Designing a minibinder against an ESAT-6-like protein

A tryptophan sits in a loop at one end of the binding site, right beside a second tryptophan that closes a helix. From there, a largely nonpolar helical surface runs along the target, an ESAT-6-like protein from Bacillota. All structures and binding outcomes here are computed, not measured.

Target sequence: MGNQSFSPEQARSVSKSISSKGKNVETLINQLDNEIKAVSGWWQGESSVAFVEEFHQLKENYLKKMVECVEGISKQLNSVADVKEQSERDIAAQLRR

Starting binder, 80 residues: MEEEEEEEAEEEEEEEEEEEEAFQRLESWVTSLLVPSLRFVEERLADPFASPPPDSPEFSRRKSSIRSLFRRALRQLRSS

Structure prediction before any mutation:
Amino acid sequence: MGNQSFSPEQARSVSKSISSKGKNVETLINQLDNEIKAVSGWWQGESSVAFVEEFHQLKENYLKKMVECVEGISKQLNSVADVKEQSERDIAAQLRR
Amino acid sequence: MEEEEEEEAEEEEEEEEEEEEAFQRLESWVTSLLVPSLRFVEERLADPFASPPPDSPEFSRRKSSIRSLFRRALRQLRSS
Repeated sequence: MGNQSFSPEQARSVSKSISSKGKNVETLINQLDNEIKAVSGWWQGESSVAFVEEFHQLKENYLKKMVECVEGISKQLNSVADVKEQSERDIAAQLRR
Repeated sequence: MEEEEEEEAEEEEEEEEEEEEAFQRLESWVTSLLVPSLRFVEERLADPFASPPPDSPEFSRRKSSIRSLFRRALRQLRSS
């Protein structure tokens, strides 16, 4: 009887919380997209173009990667919970035989 | 007999608390990875190398707006 087991419900609850953090970053990305679109209305020149380009690089290389990472952790937690629940069903089926 | 049942119940409660703490640590660990990364992006956008020093109200407003968006996102990441 070990301490290694965990509750699938706890794993799923944390998965939801972590996914929510990913959604917060996605919301930030959308808000920044709107802010950056407005730049051309008041900021002209090559420096504005460079700034917009840097934003797109930061978005692709950092912000979107954060979302992907967070969603991956969330999916992994759900997968671990799925495996645990299936194992419990398999054991229960074996005992009912 | 009753002492053994109480001891088992206490051990089970401690295990559940340890499991809850481990999941809480995972959630906190994710936040601790996100916060520095968001602050890095915030500083690059609020103080870009390619821009001249701001001397216009529009540039100052853009900087303030971007920082406000990041501070809101950081607060949401930390809140319960």

The binder's first helix stretches from target Phe6 to target Phe51, while its second lies against target Trp42, Glu35, Leu28 and Lys21. Every swap names a binder residue. Each variant is made from the best design so far and is carried forward only if it improves on it.

Once Glu27Leu + Leu33Phe is introduced, the binder is predicted to bind far more loosely. In the first helix, binder Glu27 starts with a hydrogen bond to target Ser17 and a salt bridge to target Lys21, while Leu33 has no steady partner. Leucine can make neither polar bond, but the variant has no reliable pose, and neither swap can be blamed alone.

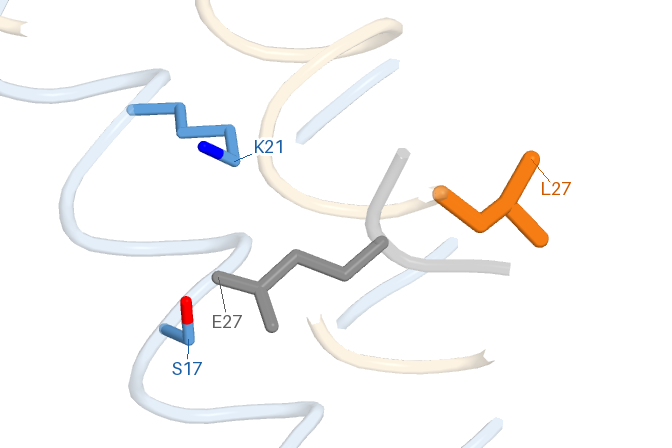
Glu27Leu is overlaid on the earlier pose near target Ser17 and Lys21, with the old side chain gray, the new one orange and target residues blue. Here and below, any dashes link polar atoms that lie close in one sampled model; a bond that most other predictions lack is treated as absent in the text.

With Glu15Asp + Ser65Glu in place, predicted binding is much weaker than for the starting design. Binder position 15 has no steady contact either way. Ser65, in the second helix, hydrogen bonds to target Glu35, and the swap puts a negative charge beside that carboxylate. Trading a bond for repulsion is the likely cost.

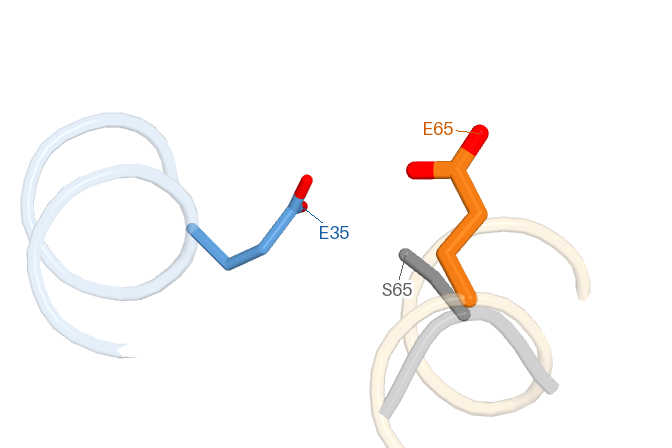
Ser65Glu is shown with target Glu35.

Compared with the starting design, Phe59Tyr + Ala73Leu ranks far lower for predicted binding. In the second helix, Phe59 rests against target Trp42 and Trp43, and Ala73 against target Leu28. An added hydroxyl or a bulkier side chain might disturb these fits, but no dependable complex emerges to show how.

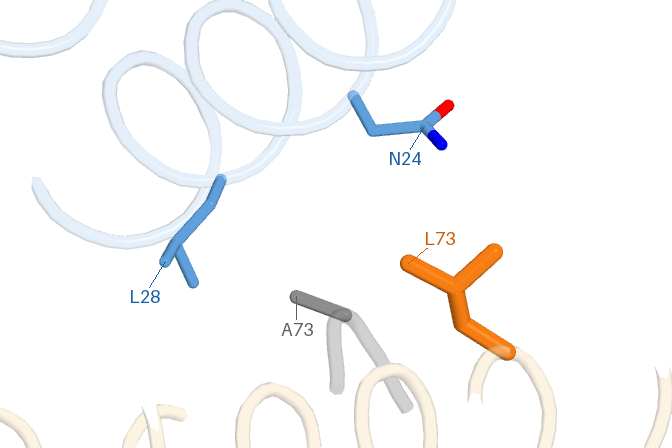
Ala73Leu is overlaid on the earlier pose beside target Asn24 and Leu28.

With Leu38Tyr + Arg44Tyr + Phe59Leu, the binder is expected to bind far less avidly. Beforehand, binder Leu38 touches target Met66, Arg44 pairs with target Glu54, and Phe59 meets the target tryptophans. The swaps add bulk, remove a charge and remove a ring, respectively. The variant's placement is uncertain, so their effects cannot be separated.

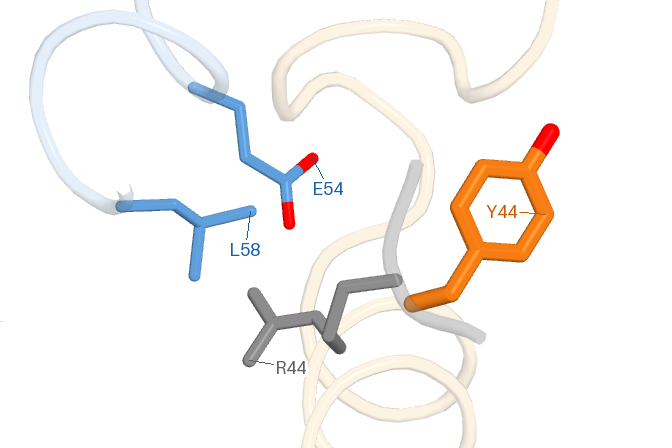
Arg44Tyr is overlaid on the earlier pose beside target Glu54 and Leu58.

Once Ala73Arg + Leu77Phe is made, the modelled binder holds the target much more loosely. Near the end of the second helix, Arg73 keeps the contact with target Leu28, reaches target Thr27 and hydrogen bonds to the backbone of target Asn24. Binder position 77 still touches target Lys21 but loses its backbone hydrogen bond to it. The added contacts do not explain the drop; perhaps larger side chains keep this helix from settling closely.

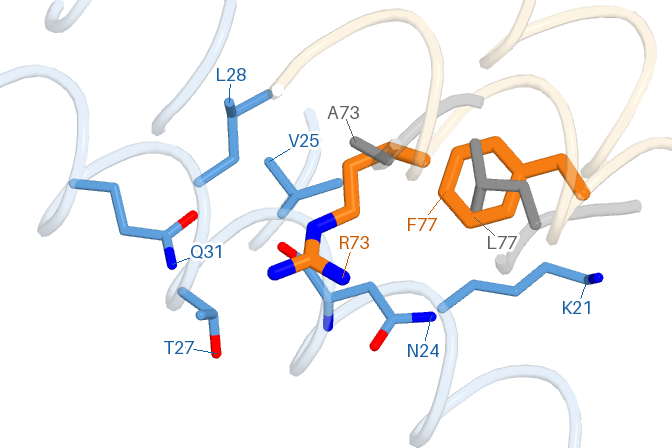
Ala73Arg + Leu77Phe is shown with target Lys21, Asn24, Thr27 and Leu28.

With Leu45Val + Phe59Leu in place, computed binding is far weaker. Leu45, in the first helix, reaches target Leu32, Phe51, Phe55 and Leu58, whereas the shorter valine reaches only Phe55. Binder Leu59 still meets both target tryptophans, and Phe49 gains a contact with target Trp43. An underfilled hydrophobic pocket is a plausible cause, though losing the ring at position 59 may also matter.

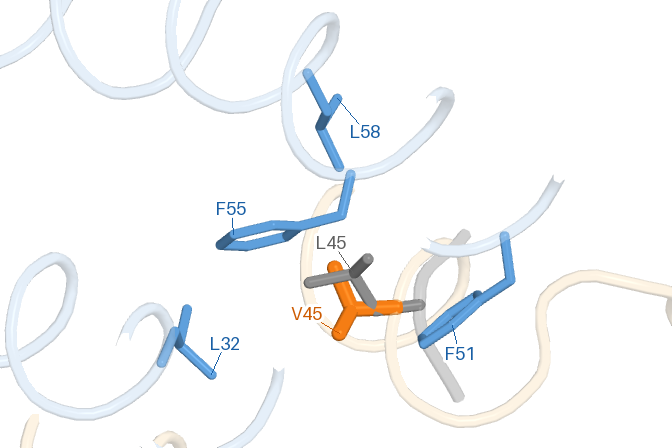
Leu45Val is shown among target Leu32, Phe51, Phe55 and Leu58.

Set against the starting design, Glu15Tyr + Leu69Glu ranks far lower for predicted binding. Binder Tyr15 only grazes target Gln4. In the second helix, Glu69 touches target Gln31 as leucine did, but brings a charge to a largely nonpolar face, where shedding water is probably costly. Elsewhere the second helix gains contacts, while binder Leu45 loses target Leu32.

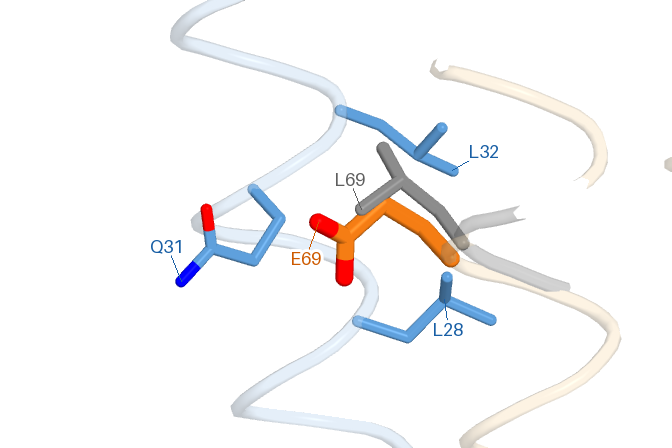
Leu69Glu is shown with target Leu28, Gln31 and Leu32.

With Leu33Phe + Pro48Arg + Pro52Ala, the binder is expected to bind more avidly. Where Leu33 had no steady partner, Phe33 lies against target Met66 and Cys69. Later in the first helix, Arg48 keeps proline's contact with target Phe51 and adds a salt bridge to target Glu54. In the binder's loop, Ala52 newly meets target Trp43. Added packing, charge pairing and a backbone freed of two prolines could all contribute. All three swaps are carried forward in the new best design so far.

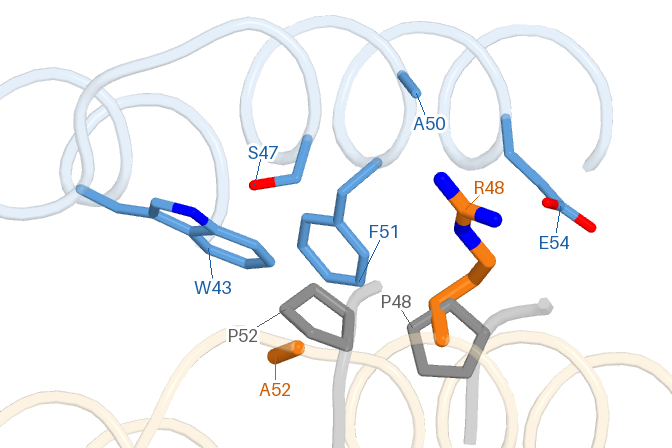
Pro48Arg + Pro52Ala is shown with target Trp43, Phe51 and Glu54.

Once Glu20Lys + Leu34Arg + Leu38Ile is added, the binder is predicted to bind far more loosely. Binder Glu20 only brushes target Gln10, but in the middle of the first helix, Leu34 covers target Met66 and Val70, and Leu38 covers target Leu28 and Met66. Burying arginine in this greasy patch is the natural suspect, although there is no trustworthy pose to confirm it.

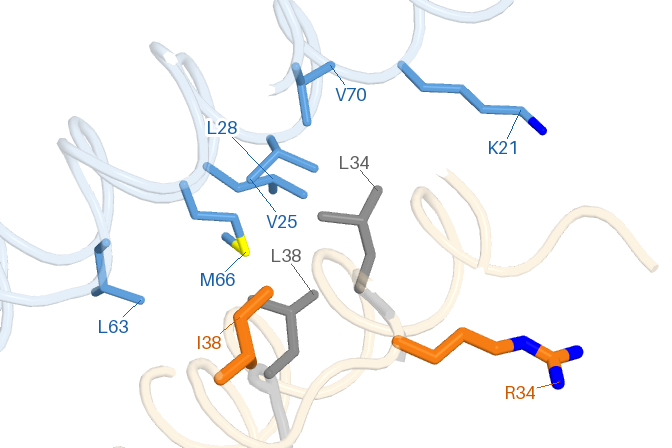
Leu34Arg + Leu38Ile is shown with target Val25, Leu28, Met66 and Val70.

With Glu15Arg + Arg62Ala in place, predicted binding is about the same as for the best design so far. Binder Arg15 makes fuller contact with target Ser5. In the second helix, Ala62 gives up a salt bridge to target Glu35 but still touches target Trp42. That bridge seems dispensable, unless the two swaps offset each other. Neither is kept.

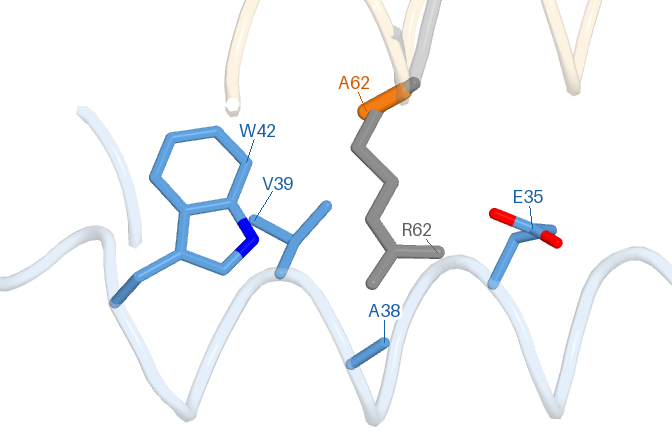
Arg62Ala is shown with target Glu35 and Trp42.

Compared with the best design so far, Glu19Met + Arg44Lys ranks about equally for computed binding. At one end of the interface, binder Met19 keeps target Phe6 but loses target Ser5. Farther along the helix, Lys44 keeps target Leu58 but loses the salt bridge to target Glu54. Binder Arg48, which also pairs with that glutamate, may soften the loss.

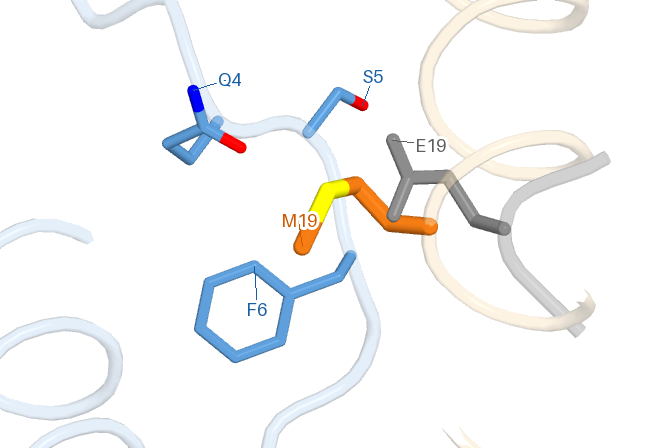
Glu19Met is shown with target Gln4, Ser5 and Phe6.

With Glu15Gly + Leu34Val, the binder is expected to bind less avidly. Binder Val34 still touches target Met66 but falls short of target Val70, which binder Val30 now contacts. Gly15 gives up only a glancing touch on target Ser5, although glycine also tends to destabilize helices. Thinner packing, a floppier helix or both could be responsible.

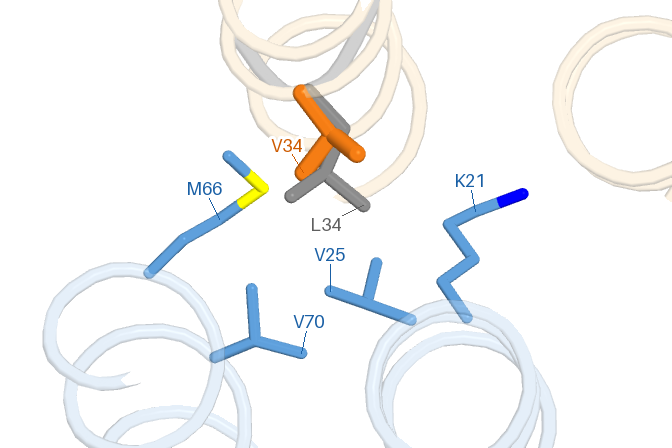
Leu34Val is shown with target Lys21, Val25, Met66 and Val70.

Once Arg48Phe + Leu69Asp is introduced, the modelled binder holds the target far more loosely. Phenylalanine cannot reproduce the salt bridge from binder Arg48 to target Glu54, and aspartate puts a short, charged side chain where Leu69 lay against target Gln31. No convincing pose results. Both acidic replacements for Leu69 accompany large losses, which is suggestive, though neither is tested alone.

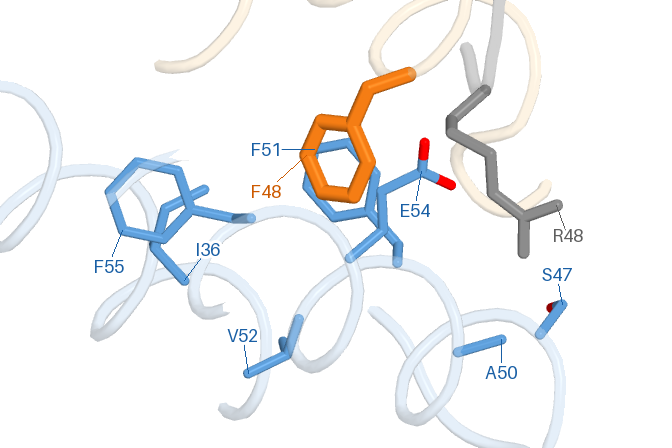
Arg48Phe is overlaid on the earlier pose near target Phe51, Glu54 and Phe55.

With Leu26Trp + Leu38Met + Ile66Glu in place, predicted binding is far weaker. Binder Leu26 sits against target Ile18 and Leu77, Leu38 against target Leu28 and Met66, and Ile66 against target Leu32 and Glu35. Tryptophan may be too large for its place, and glutamate may repel target Glu35. These remain guesses, since the variant cannot be positioned reliably.

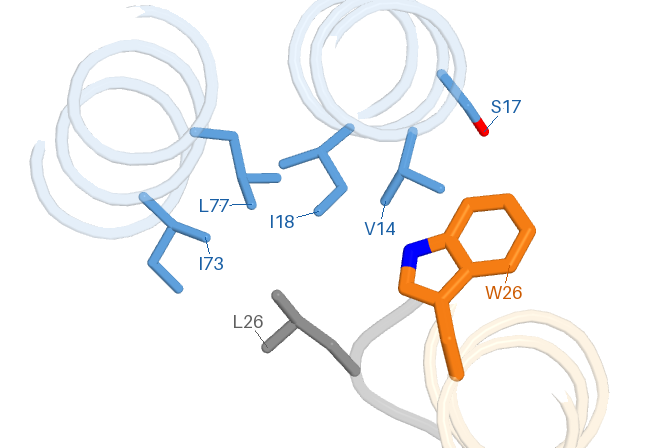
Leu26Trp is overlaid on the earlier pose near target Ile18, Ile73 and Leu77.

Set against the best design so far, Trp29Leu + Val41Met + Leu45Met ranks lower for predicted binding. All three sit in the first helix. Leu29 loses a faint contact with target Ile73, while Met41 keeps valine's partners, target Leu58, Tyr62 and Leu63. Met45 retains target Phe55 but loses target Phe51 and Leu58, and binder Leu38 slips off target Met66. Valine at position 45 shows similar narrowing, which suggests that this pocket prefers leucine's shape.

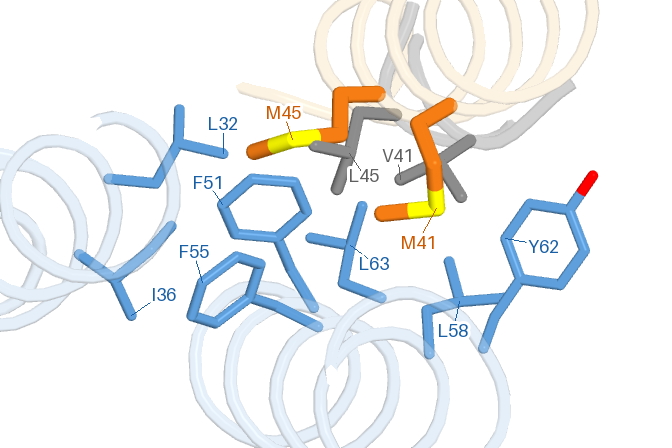
Val41Met + Leu45Met is shown with target Phe51, Phe55, Leu58, Tyr62 and Leu63.

With Ser37Gly + Pro54Val, the binder is expected to bind more avidly. In the first helix, Gly37 hardly reaches target Met66, which serine rested on, yet binder Val30 and Phe33 gain target Val70, and Leu34 gains target Val25. Removing the side chain may let the helix settle closer. In the loop, Val54 meets target Trp43 as binder Pro53 lets go of it. Either swap could supply the gain, and both are carried forward.

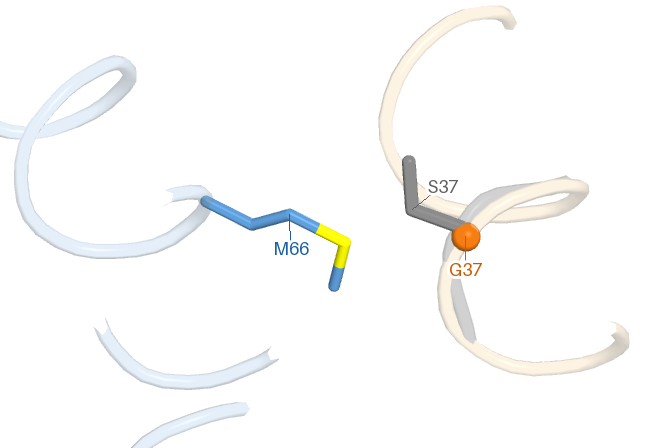
Ser37Gly is shown with target Met66.

Once Glu20Gln + Glu27Leu is made, the binder is predicted to bind about as before. Binder Gln20 eases away from target Gln10. Leu27 trades the hydrogen bond to target Ser17 for packing against that serine and target Lys21. Glu27Leu is thus tolerated alongside Phe33, although the same pairing fares very poorly in the starting design. The intervening swaps probably change what the interface can afford.

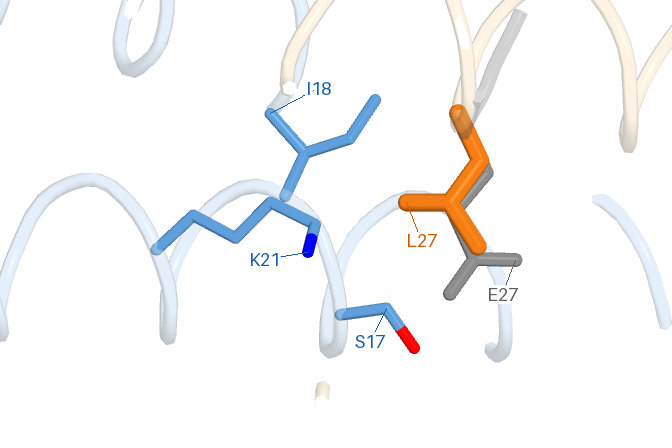
Glu27Leu is shown with target Ser17, Ile18 and Lys21.

With Glu19Met + Glu20Gln + Ser65Arg in place, computed binding is about the same as for the best design so far. Binder Met19 keeps target Phe6 but loses a hydrogen bond to the backbone of target Ser7, and Gln20 still touches target Gln10. Arg65 replaces serine's hydrogen bond to target Glu35 with a salt bridge. The contrast with Ser65Glu suggests that charge matters more than size here.

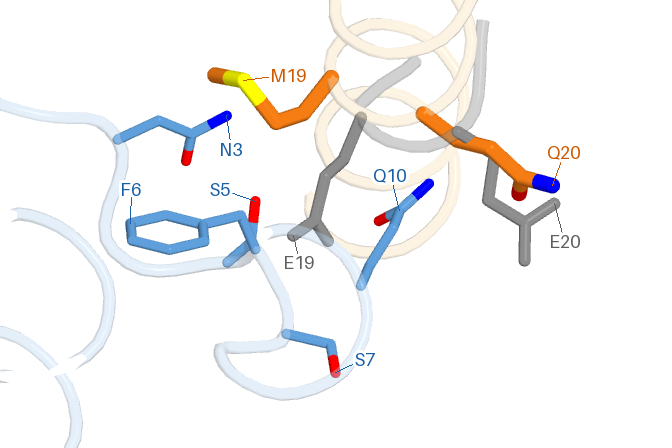
Glu19Met + Glu20Gln is shown with target Phe6, Ser7 and Gln10.

The best design overall carries Leu33Phe + Ser37Gly + Pro48Arg + Pro52Ala + Pro54Val. It ranks above the start for predicted binding, and its interface is modelled with confidence.

Final sequence: MEEEEEEEAEEEEEEEEEEEEAFQRLESWVTSFLVPGLRFVEERLADRFASAPVDSPEFSRRKSSIRSLFRRALRQLRSS

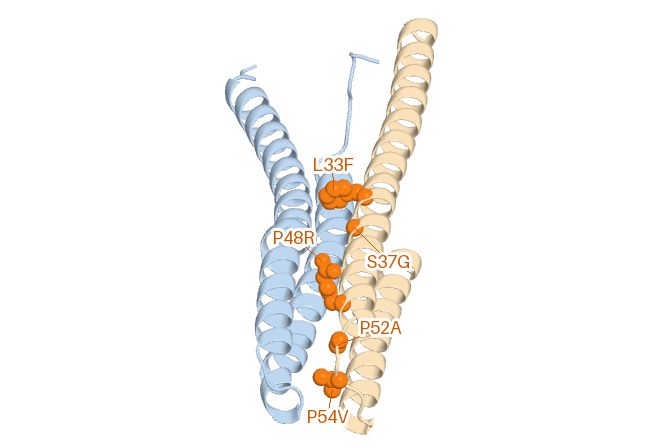
The final complex shows the target in pale blue and the binder in pale orange, with side chains that differ from the start as orange spheres.

The predictions favor a continuous nonpolar stripe along the binder's first helix. Phe23, Leu26 and Val30 cover the surface around target Val14, Ile18 and Leu77. Binder Phe33, Leu34 and Leu38 surround target Met66, with little or no side chain needed at position 37, and binder Val41 and Leu45 meet the patch around target Leu58. Leucine appears best suited to binder positions 34, 38 and 45. Every variant replacing one of them loses predicted binding, though always in company with other swaps.

Around the target tryptophans, the favored design keeps Phe59 and offers small nonpolar residues at loop positions 52 and 54. It answers target Glu54 with arginine at binder position 48, and target Glu35 with a hydrogen bond donor at position 65. Binder positions 19, 20 and 62 look more forgiving. The predictions argue against acidic residues at binder positions 65, 66 and 69, a charge at 34, and extra bulk at 73.